Swapping side chains on a nanobody against a DUF2442 protein

The target is a DUF2442 domain-containing protein from unclassified Candidatus Hydrogenedentes, possibly just one domain of it.

Target sequence: MIRIVEAKAHDDYTVSLVFEDGVQGVVDLSHLKDKGLFHAWSDKTFFLSLQLGGDGALRWGEDIEICPDALYLRVTGKTPEDLFSIPIPETTHA

Starting nanobody, numbered sequentially along the chain: QVQLQESGGGLVQAGGSLRLSCAASGNTRSIDIMGWYRQAPGKEREFVAGIFSALDYDADSVKGRFTISRDNAKNTVYLQMNSLKPEDTAVYYCAALVMRTRTSYWGQGTQVTVSS

Predicted complex (target, then binder):
């Protein structure tokens, strides 16, 4: 999985991202703020308290997390299609 | 193992609407991505829309007309199809991906037919 190495939340519900491969971009998360657990972002200070998890995911508090691979697809303009079309590799034994 | 069951397909006039459902059962906690593909006769299967984490994605050909949503309590994904066109006629397949094992699961498909 790709890792996020830098992240910064902004007042307009966007997040600036830098990925470990050097890809950079801004994602707009404003459409989520009224949905389920994301309603907590109605407190702007909470949204701005964004943290990077040890796994490279975006985290807000204990309960809100966004996977870095999903954000990478959004930043690069790709869709999950490539993930579904990739053949399952042979089992690898350690 | 994950099993996917599509429903909601049918015949509809152009300009109409239809809502597809895909219920997942089995080891559903491991699913990272759920979405929809379609295949028209004589054409290759193409991506329609998907949900990954909290983010939704759609193909350009359906942008603004189709909306994907998820009910996590029911392990069900919905595709709301509005402003339907004859070129949307296809078999629609639900798909699920487990990223850790790179395993994909597919439903059997549901026919959508849009008459002019």
């Amino acid at each position: 999985m790709i890792r996020i190495v830098e992240a910064k939340a902004h007042d307009d519900y966007t997040v600036s991202l830098v990925f470990e491969d050097g890809v950079q971009g801004v994602v707009d998360l404003s459409h989520l703020k009224d949905k389920g657990l994301f309603h907590a972002w109605s407190d702007k200070t909470f949204f701005l308290s964004l943290q990077l998890g040890g796994d490279g995911a975006l985290r807000w508090g204990e309960d809100i997390e966004i996977c870095p691979d999903a954000l990478y697809l959004r930043v690069t303009g790709k869709t999950p299609e490539d993930l579904f079309s990739i053949p399952i590799p042979e089992t690898t034994h350690a | 193992q994950v099993q996917l069951q599509e429903s909601g397909g049918g015949l509809v006039q152009a300009g109409g609407s239809l809502r597809l459902s895909c219920a997942a059962s089995g080891n559903t906690r491991s699913i990272d991505i759920m979405g929809w593909y379609r295949q028209a006769p004589g054409k290759e299967r193409e991506f329609v829309a998907g949900i990954f984490s909290a983010l939704d994605y759609d193909a350009d050909s359906v942008k603004g007309r189709f909306t994907i949503s998820r009910d996590n309590a029911k392990n069900t994904v919905y595709l709301q199809m509005n402003s339907l066109k004859p070129e949307d006629t296809a078999v629609y397949y639900c798909a699920a991906l487990v990223m850790r094992t790179r395993t994909s699961y597919w439903g059997q498909g549901t026919q959508v037919t849009v008459s002019s």

All structures and binding outcomes here come from computation, and none has been measured.

Trial 1. The starting nanobody is the first incumbent, the best design so far, on which each trial builds. What happens with S53N in its CDR2? Result: the variant is a poorer predicted binder and is set aside. The binder's S53 rests against target C67 and hydrogen-bonds to its backbone, whereas with asparagine the complex has no reliable modelled arrangement. Both side chains can form hydrogen bonds, but the longer amide may not fit so close to the target's main chain.

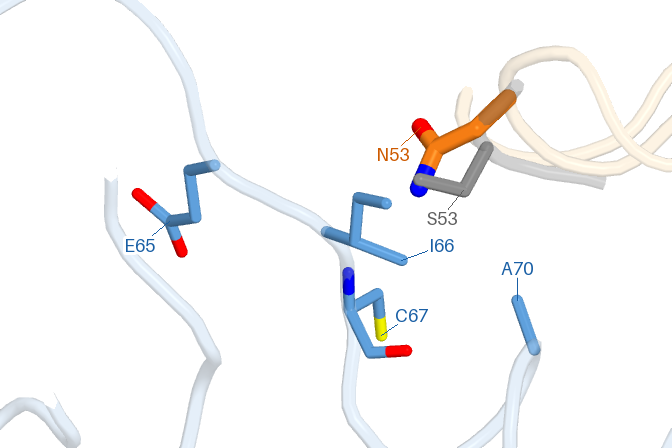
Binder swap S53N beside target E65, I66, C67 and A70, with the old side chain in gray, the new one in orange and target residues in blue. Dashes in these pictures mark polar contacts in a single prediction; a bond that most other predictions lack is treated as absent in the text.

Trial 2. How does L55M, also in CDR2, fare? Result: it ranks far worse, and leucine stays. The binder's L55 lies against A70, L71 and R74 on a target helix. Methionine is similarly hydrophobic, yet the variant cannot be placed on the target with confidence. This suggests that the site depends on leucine's branched shape as well as its nonpolar character.

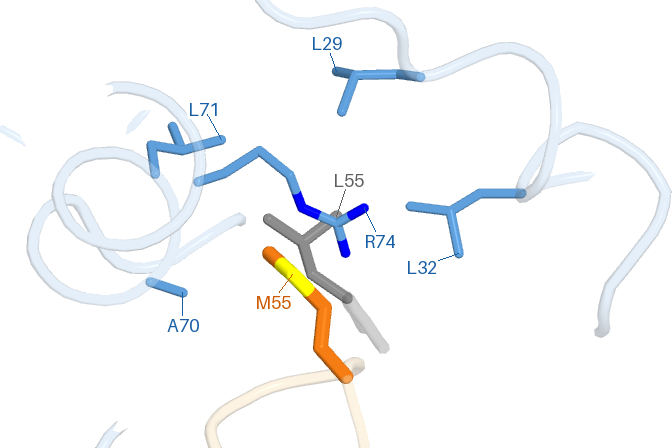
Binder swap L55M with target L29, L32, A70, L71 and R74.

Trial 3. What does F52I do in CDR2? Result: the swap is predicted to be damaging and is dropped. The ring of binder F52 covers target C67, D69, A70 and L73, where a loop runs into that same helix. With isoleucine, the binding mode becomes uncertain. A shorter side chain that branches near the backbone probably cannot cover the surface that a flat ring does.

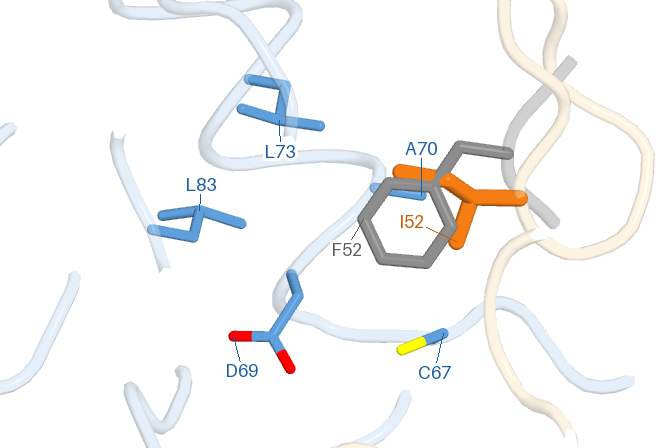
Binder swap F52I with target C67, D69, A70, L73 and L83.

Trial 4. What about F52D at the same position? Result: it ranks worse than the incumbent, which stands. The ring's contacts from target C67 to L73 give way to a complex with no dependable geometry. Aspartate removes most of the nonpolar surface and would bring a negative charge near target D69, and either could be unfavorable.

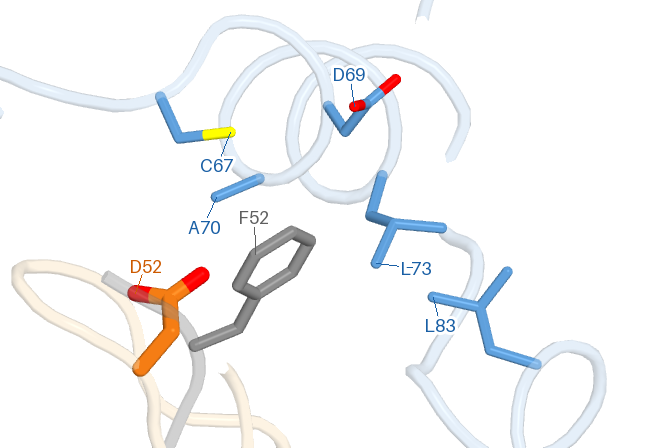
Binder swap F52D, overlaid on the incumbent's pose, with target C67, D69, A70, L73 and L83.

Trial 5. How does D56V/Y57Q/R102L, spanning CDR2 and CDR3, compare? Result: this is a much poorer predicted binder, and none of the swaps is kept. In the incumbent, binder D56 makes a backbone hydrogen bond with target R74. Binder Y57 touches target L73 and P80 and hydrogen-bonds to the backbone of A70, while binder R102 only grazes target P87. The variant has no trustworthy placement. Losing the ring at 57 is a plausible cause, but the three effects cannot be separated.

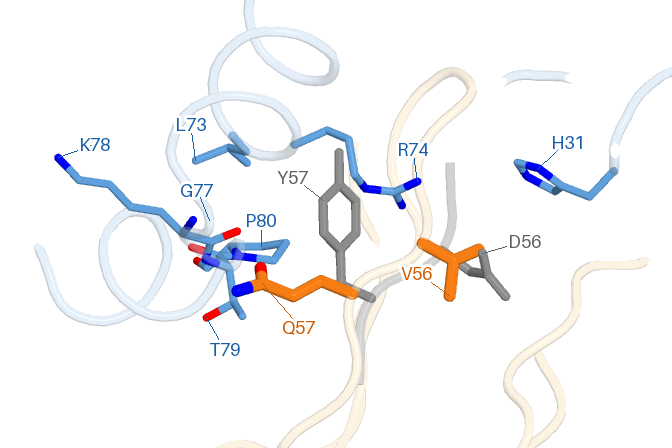
Binder swaps Y57Q and D56V, overlaid on the incumbent's pose, with target H31, L73, R74, T79 and P80.

Trial 6. Where does F52M leave the design? Result: the modelled interface deteriorates, so phenylalanine remains. Methionine is large and nonpolar, but no convincing complex emerges to replace the one in which binder F52 meets target C67, D69, A70 and L73. Together with the isoleucine result, this points to a need for a broad, rigid ring.

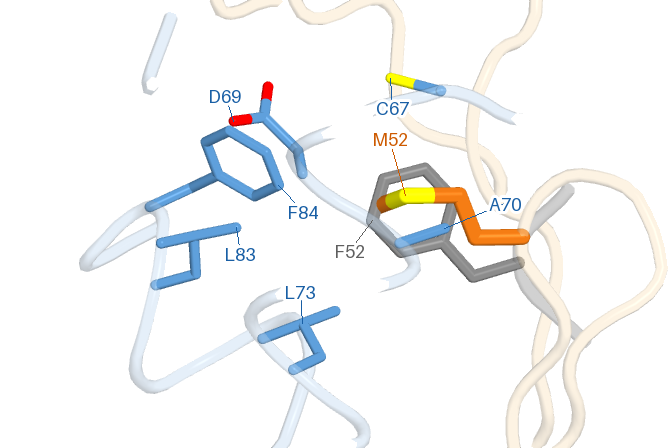
Binder swap F52M with target C67, D69, A70, L73, L83 and F84.

Trial 7. What follows from L55D? Result: the variant ranks worse and is discarded. Pairing aspartate with the nearby target R74 is conceivable, but the prediction settles on no clear pose. Binder L55 also touches the nonpolar A70 and L71 of the target, and a short carboxylate is probably a poor substitute there.

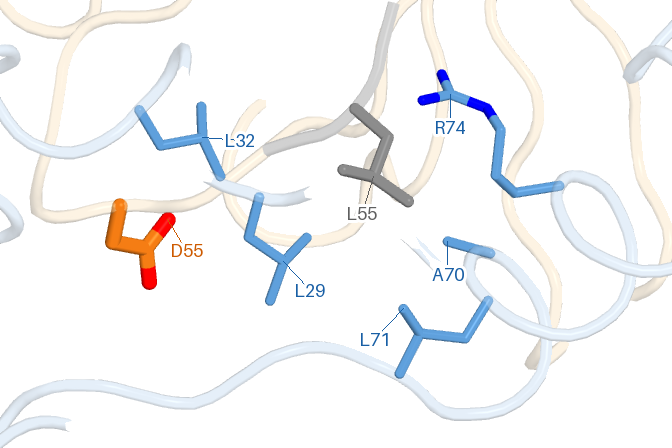
Binder swap L55D, overlaid on the incumbent's pose, with target L29, L32, A70, L71 and R74.

Trial 8. How does CDR3 respond to L97W? Result: the swap is predicted to be damaging and is not carried forward. Binder L97 sits against target L83 and F84, a hydrophobic pair that could in principle suit tryptophan. The variant's docking is unresolved, however, so the large indole may need more room than the site offers.

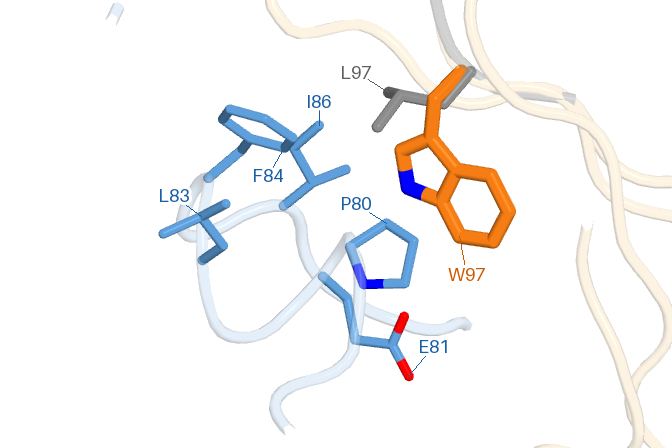
Binder swap L97W with target P80, E81, L83, F84 and I86.

Trial 9. What is the effect of S53V/Y57V/L97Y? Result: the combination is a poorer predicted binder, and the incumbent is unchanged. It removes the hydroxyl of binder S53 beside target C67, takes away the ring that meets target L73 and P80, and adds bulk next to target L83 and F84. The variant's position on the target is in doubt, and any of these changes could be responsible.

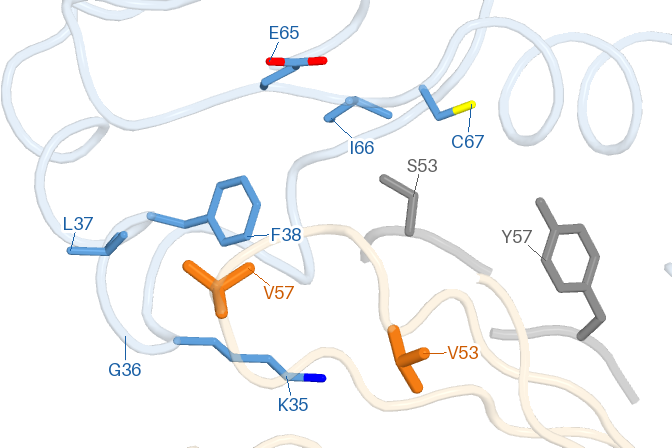
Binder swaps Y57V and S53V, overlaid on the incumbent's pose, with target K35, F38, E65, I66 and C67.

Trial 10. What does Y57F in CDR2 bring? Result: the modelled interface improves, and this variant becomes the incumbent. Phenylalanine gives up tyrosine's hydrogen bond to the backbone of target A70, but it still touches A70, keeps L73 and P80, and adds T79. The ring appears to matter more than the hydroxyl. A buried polar group must shed its water, a cost that a hydrogen bond does not always repay.

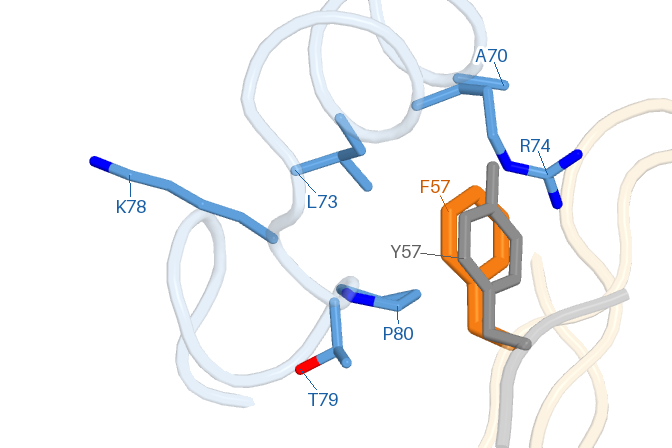
Binder swap Y57F with target A70, L73, R74, K78, T79 and P80.

Trial 11. With F57 in place, how does F52D perform? Result: it ranks far worse, and F52 is retained. In this incumbent the binder's F52 reaches target F84 as well as C67, D69, A70 and L73. Aspartate again leaves the complex poorly defined, so the neighboring change does not seem to relieve the need for a ring at 52.

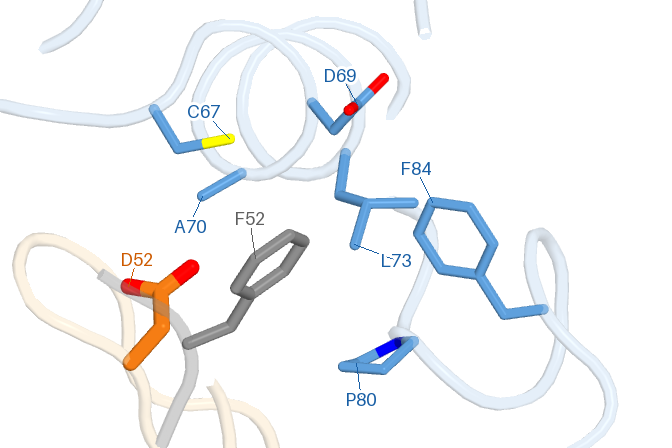
Binder swap F52D, overlaid on the incumbent's pose, with target C67, D69, A70, L73, P80 and F84.

Trial 12. What comes of I33V in CDR1? Result: the swap is predicted to be advantageous and joins Y57F in the incumbent. Valine touches target P80 and F84 just as isoleucine does, while a contact between binder R45 and target I88 disappears. The smaller side chain may fit more comfortably, but the contacts themselves do not explain the gain.

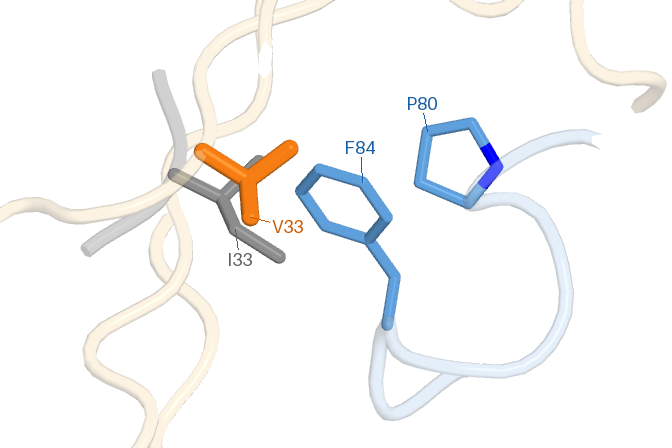
Binder swap I33V with target P80 and F84.

Trial 13. How does T28V/L97S/R100K, spanning CDR1 and CDR3, turn out? Result: it is a better predicted binder, and all three swaps are carried forward. Binder positions 28 and 100 make no persistent contact with the target before or after. At 97, serine keeps leucine's contacts with target L83 and F84 and adds a hydrogen bond to the backbone of L83. A small polar side chain could suit a site where tryptophan seems too bulky, but no trial tests L97S alone, so the credit belongs to the set.

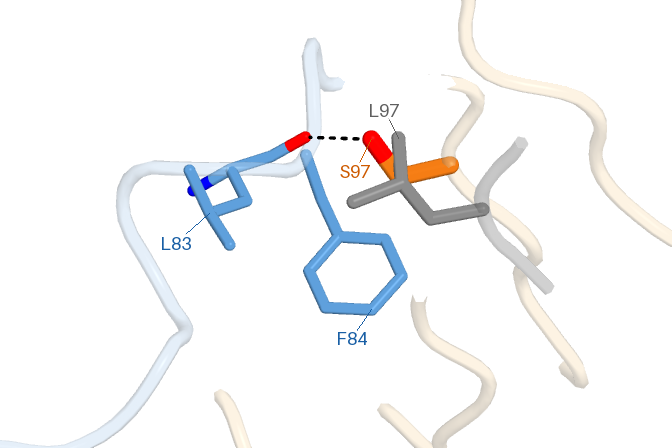
Binder swap L97S with target L83 and F84.

Trial 14. What does D58Y, at the end of CDR2, change? Result: the variant ranks better and takes over as incumbent. Both aspartate and tyrosine only brush target T79, so direct contact does not account for the gain. Nearby, binder D56 acquires a salt bridge with target R74. The benefit may therefore be indirect, perhaps through a small adjustment of the loop.

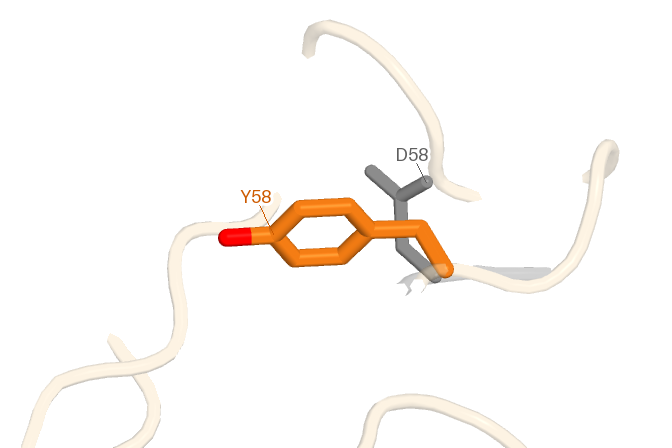
Binder swap D58Y, with no target residue near enough to be drawn.

Trial 15. What happens with A95R at the start of CDR3? Result: the modelled interface deteriorates sharply, and alanine stays. Binder A95 touches target F84, whereas arginine forms a salt bridge with target E81 instead. Binder Y37 loses its contacts with target F84 and I86, and trades its hydrogen bond to the E81 backbone for another to the same residue. Binder M99 picks up a contact with F84. The long side chain probably disturbs the close fit around F84, and the new pairings do not compensate.

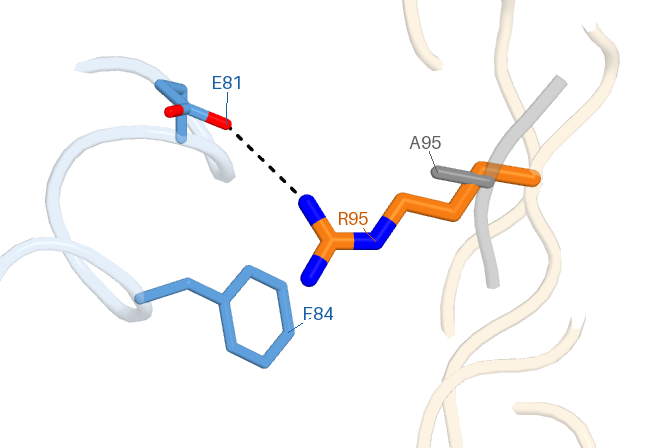
Binder swap A95R with target E81 and F84.

Trial 16. How does D56E/A95L/S104N measure up? Result: the set is predicted to be damaging and is left behind. Binder E56 keeps the backbone hydrogen bond with target R74, but its salt bridge moves to target K35. Binder L95 still touches target F84. Binder S104 lies against target F84 and S85 and hydrogen-bonds to the S85 backbone, whereas N104 only skims F84 and I86. Binder Y37 and S97 also lose their hydrogen bonds to the target backbone, and binder R45 loses target I86. Larger side chains may be prying this region apart, though no single swap can be blamed.

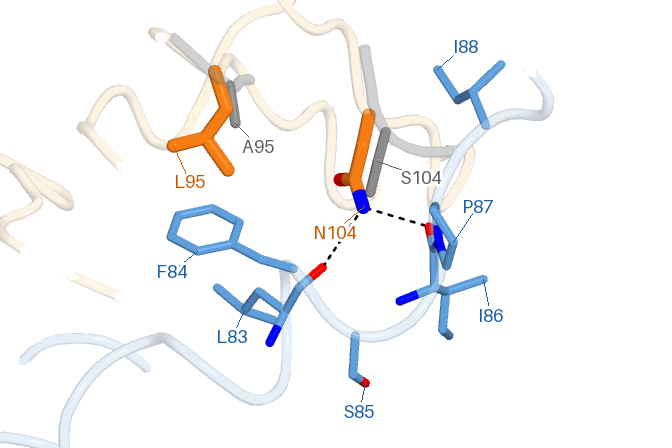
Binder swaps S104N and A95L with target L83, F84, S85, I86, P87 and I88.

Trial 17. What does F52Q/D56M/F57Y, all within CDR2, produce? Result: a far poorer predicted binder, so the incumbent holds. The swaps remove the ring that spans target C67, D69, A70, L73 and L83, eliminate the charge paired with target R74, and restore the hydroxyl at binder position 57. No credible binding mode is found. The result agrees with the earlier trials at 52 and 57, without showing how much each swap contributes.

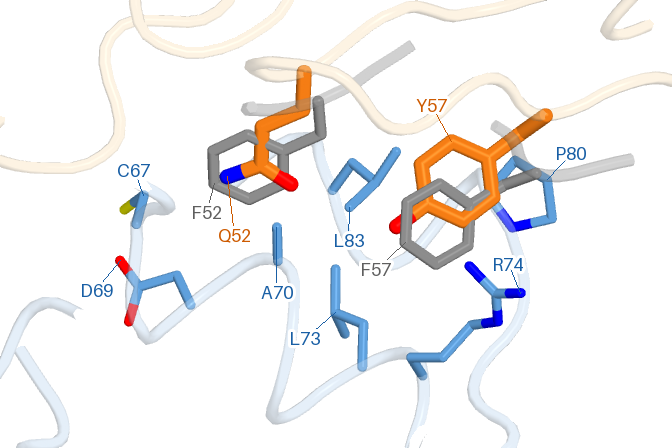
Binder swaps F52Q and F57Y, overlaid on the incumbent's pose, with target C67, D69, A70, L73, R74, P80 and L83.

Trial 18. How does F57E fare? Result: it ranks far worse and is rejected. Binder F57 now nestles against target L73, R74, T79 and P80, and with glutamate the pose becomes unreliable. Despite the positive charge on R74, this site appears to favor a nonpolar ring, which can lie along both the proline and the hydrocarbon stem of the arginine.

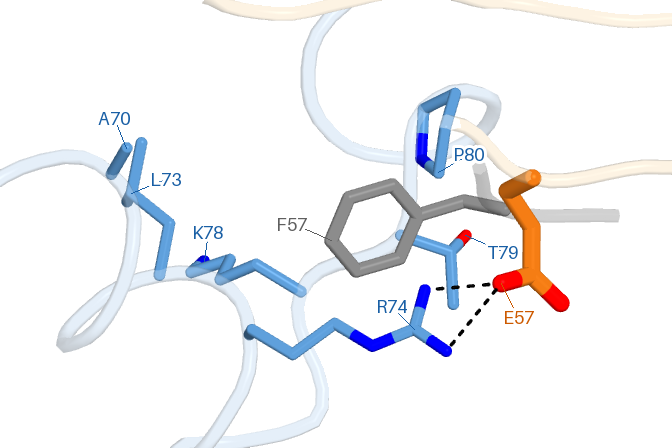
Binder swap F57E, overlaid on the incumbent's pose, with target A70, L73, R74, K78, T79 and P80.

Trial 19. What is the outcome of S53R? Result: the swap is predicted to be highly damaging, and serine stays. Binder S53 fits against target I66 and C67 and hydrogen-bonds to the C67 backbone. Arginine might seem a partner for target E65, but the variant yields no well-defined complex. As with asparagine, the likely problem is too large a side chain in a tight space.

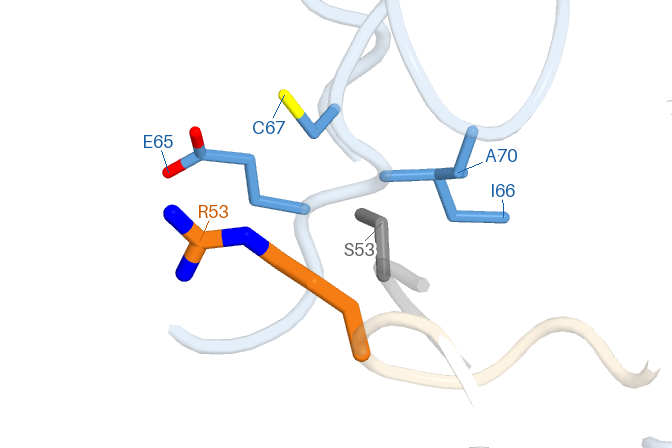
Binder swap S53R, overlaid on the incumbent's pose, with target E65, I66, C67 and A70.

The best design overall is the incumbent from trial 14, carrying T28V/I33V/Y57F/D58Y/L97S/R100K. It ranks far better than the starting nanobody, and its interface is predicted with confidence.

Final sequence: QVQLQESGGGLVQAGGSLRLSCAASGNVRSIDVMGWYRQAPGKEREFVAGIFSALDFYADSVKGRFTISRDNAKNTVYLQMNSLKPEDTAVYYCAASVMKTRTSYWGQGTQVTVSS

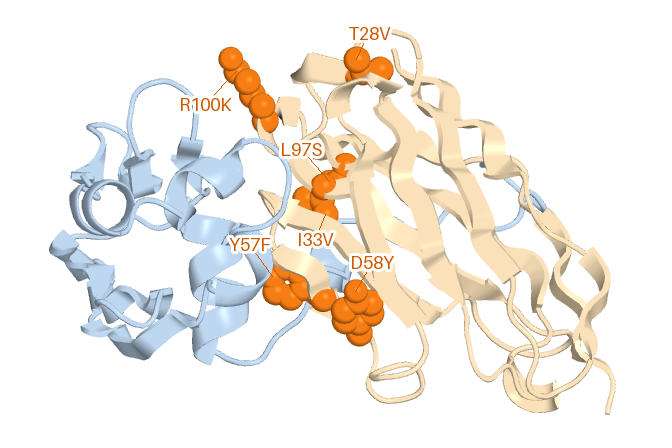
The whole final complex, with the target in pale blue, the binder in pale orange and side chains that differ from the start as orange spheres.

Along the target's surface from I66 to P80, the predictions favor a closely shaped, largely nonpolar CDR2. They prefer phenylalanine at binder 52 over target C67 to L73, leucine at 55 against target A70 and L71, and phenylalanine at 57 between target L73 and P80. Binder S53 supplies a small hydrogen-bonding partner for the C67 backbone. Binder D56 pairs with target R74, although it is never swapped alone, and tyrosine at 58 is favored despite making little contact.

Around target L83 and F84, the predictions favor small side chains: valine at binder 33, alanine at 95 and, on the less direct evidence of combined swaps, serine at 97 and 104. The untested framework residues Y37, R45, F47 and W106 complete the binder's contact with the target from T79 to P87.

The changes to avoid, according to these predictions, are losing the ring at 52 or 57, replacing L55 even with methionine, and adding bulk at 53, 95 or 97. Charges introduced at 52, 53, 55, 57 and 95 all rank worse, even where an opposite charge lies nearby on the target.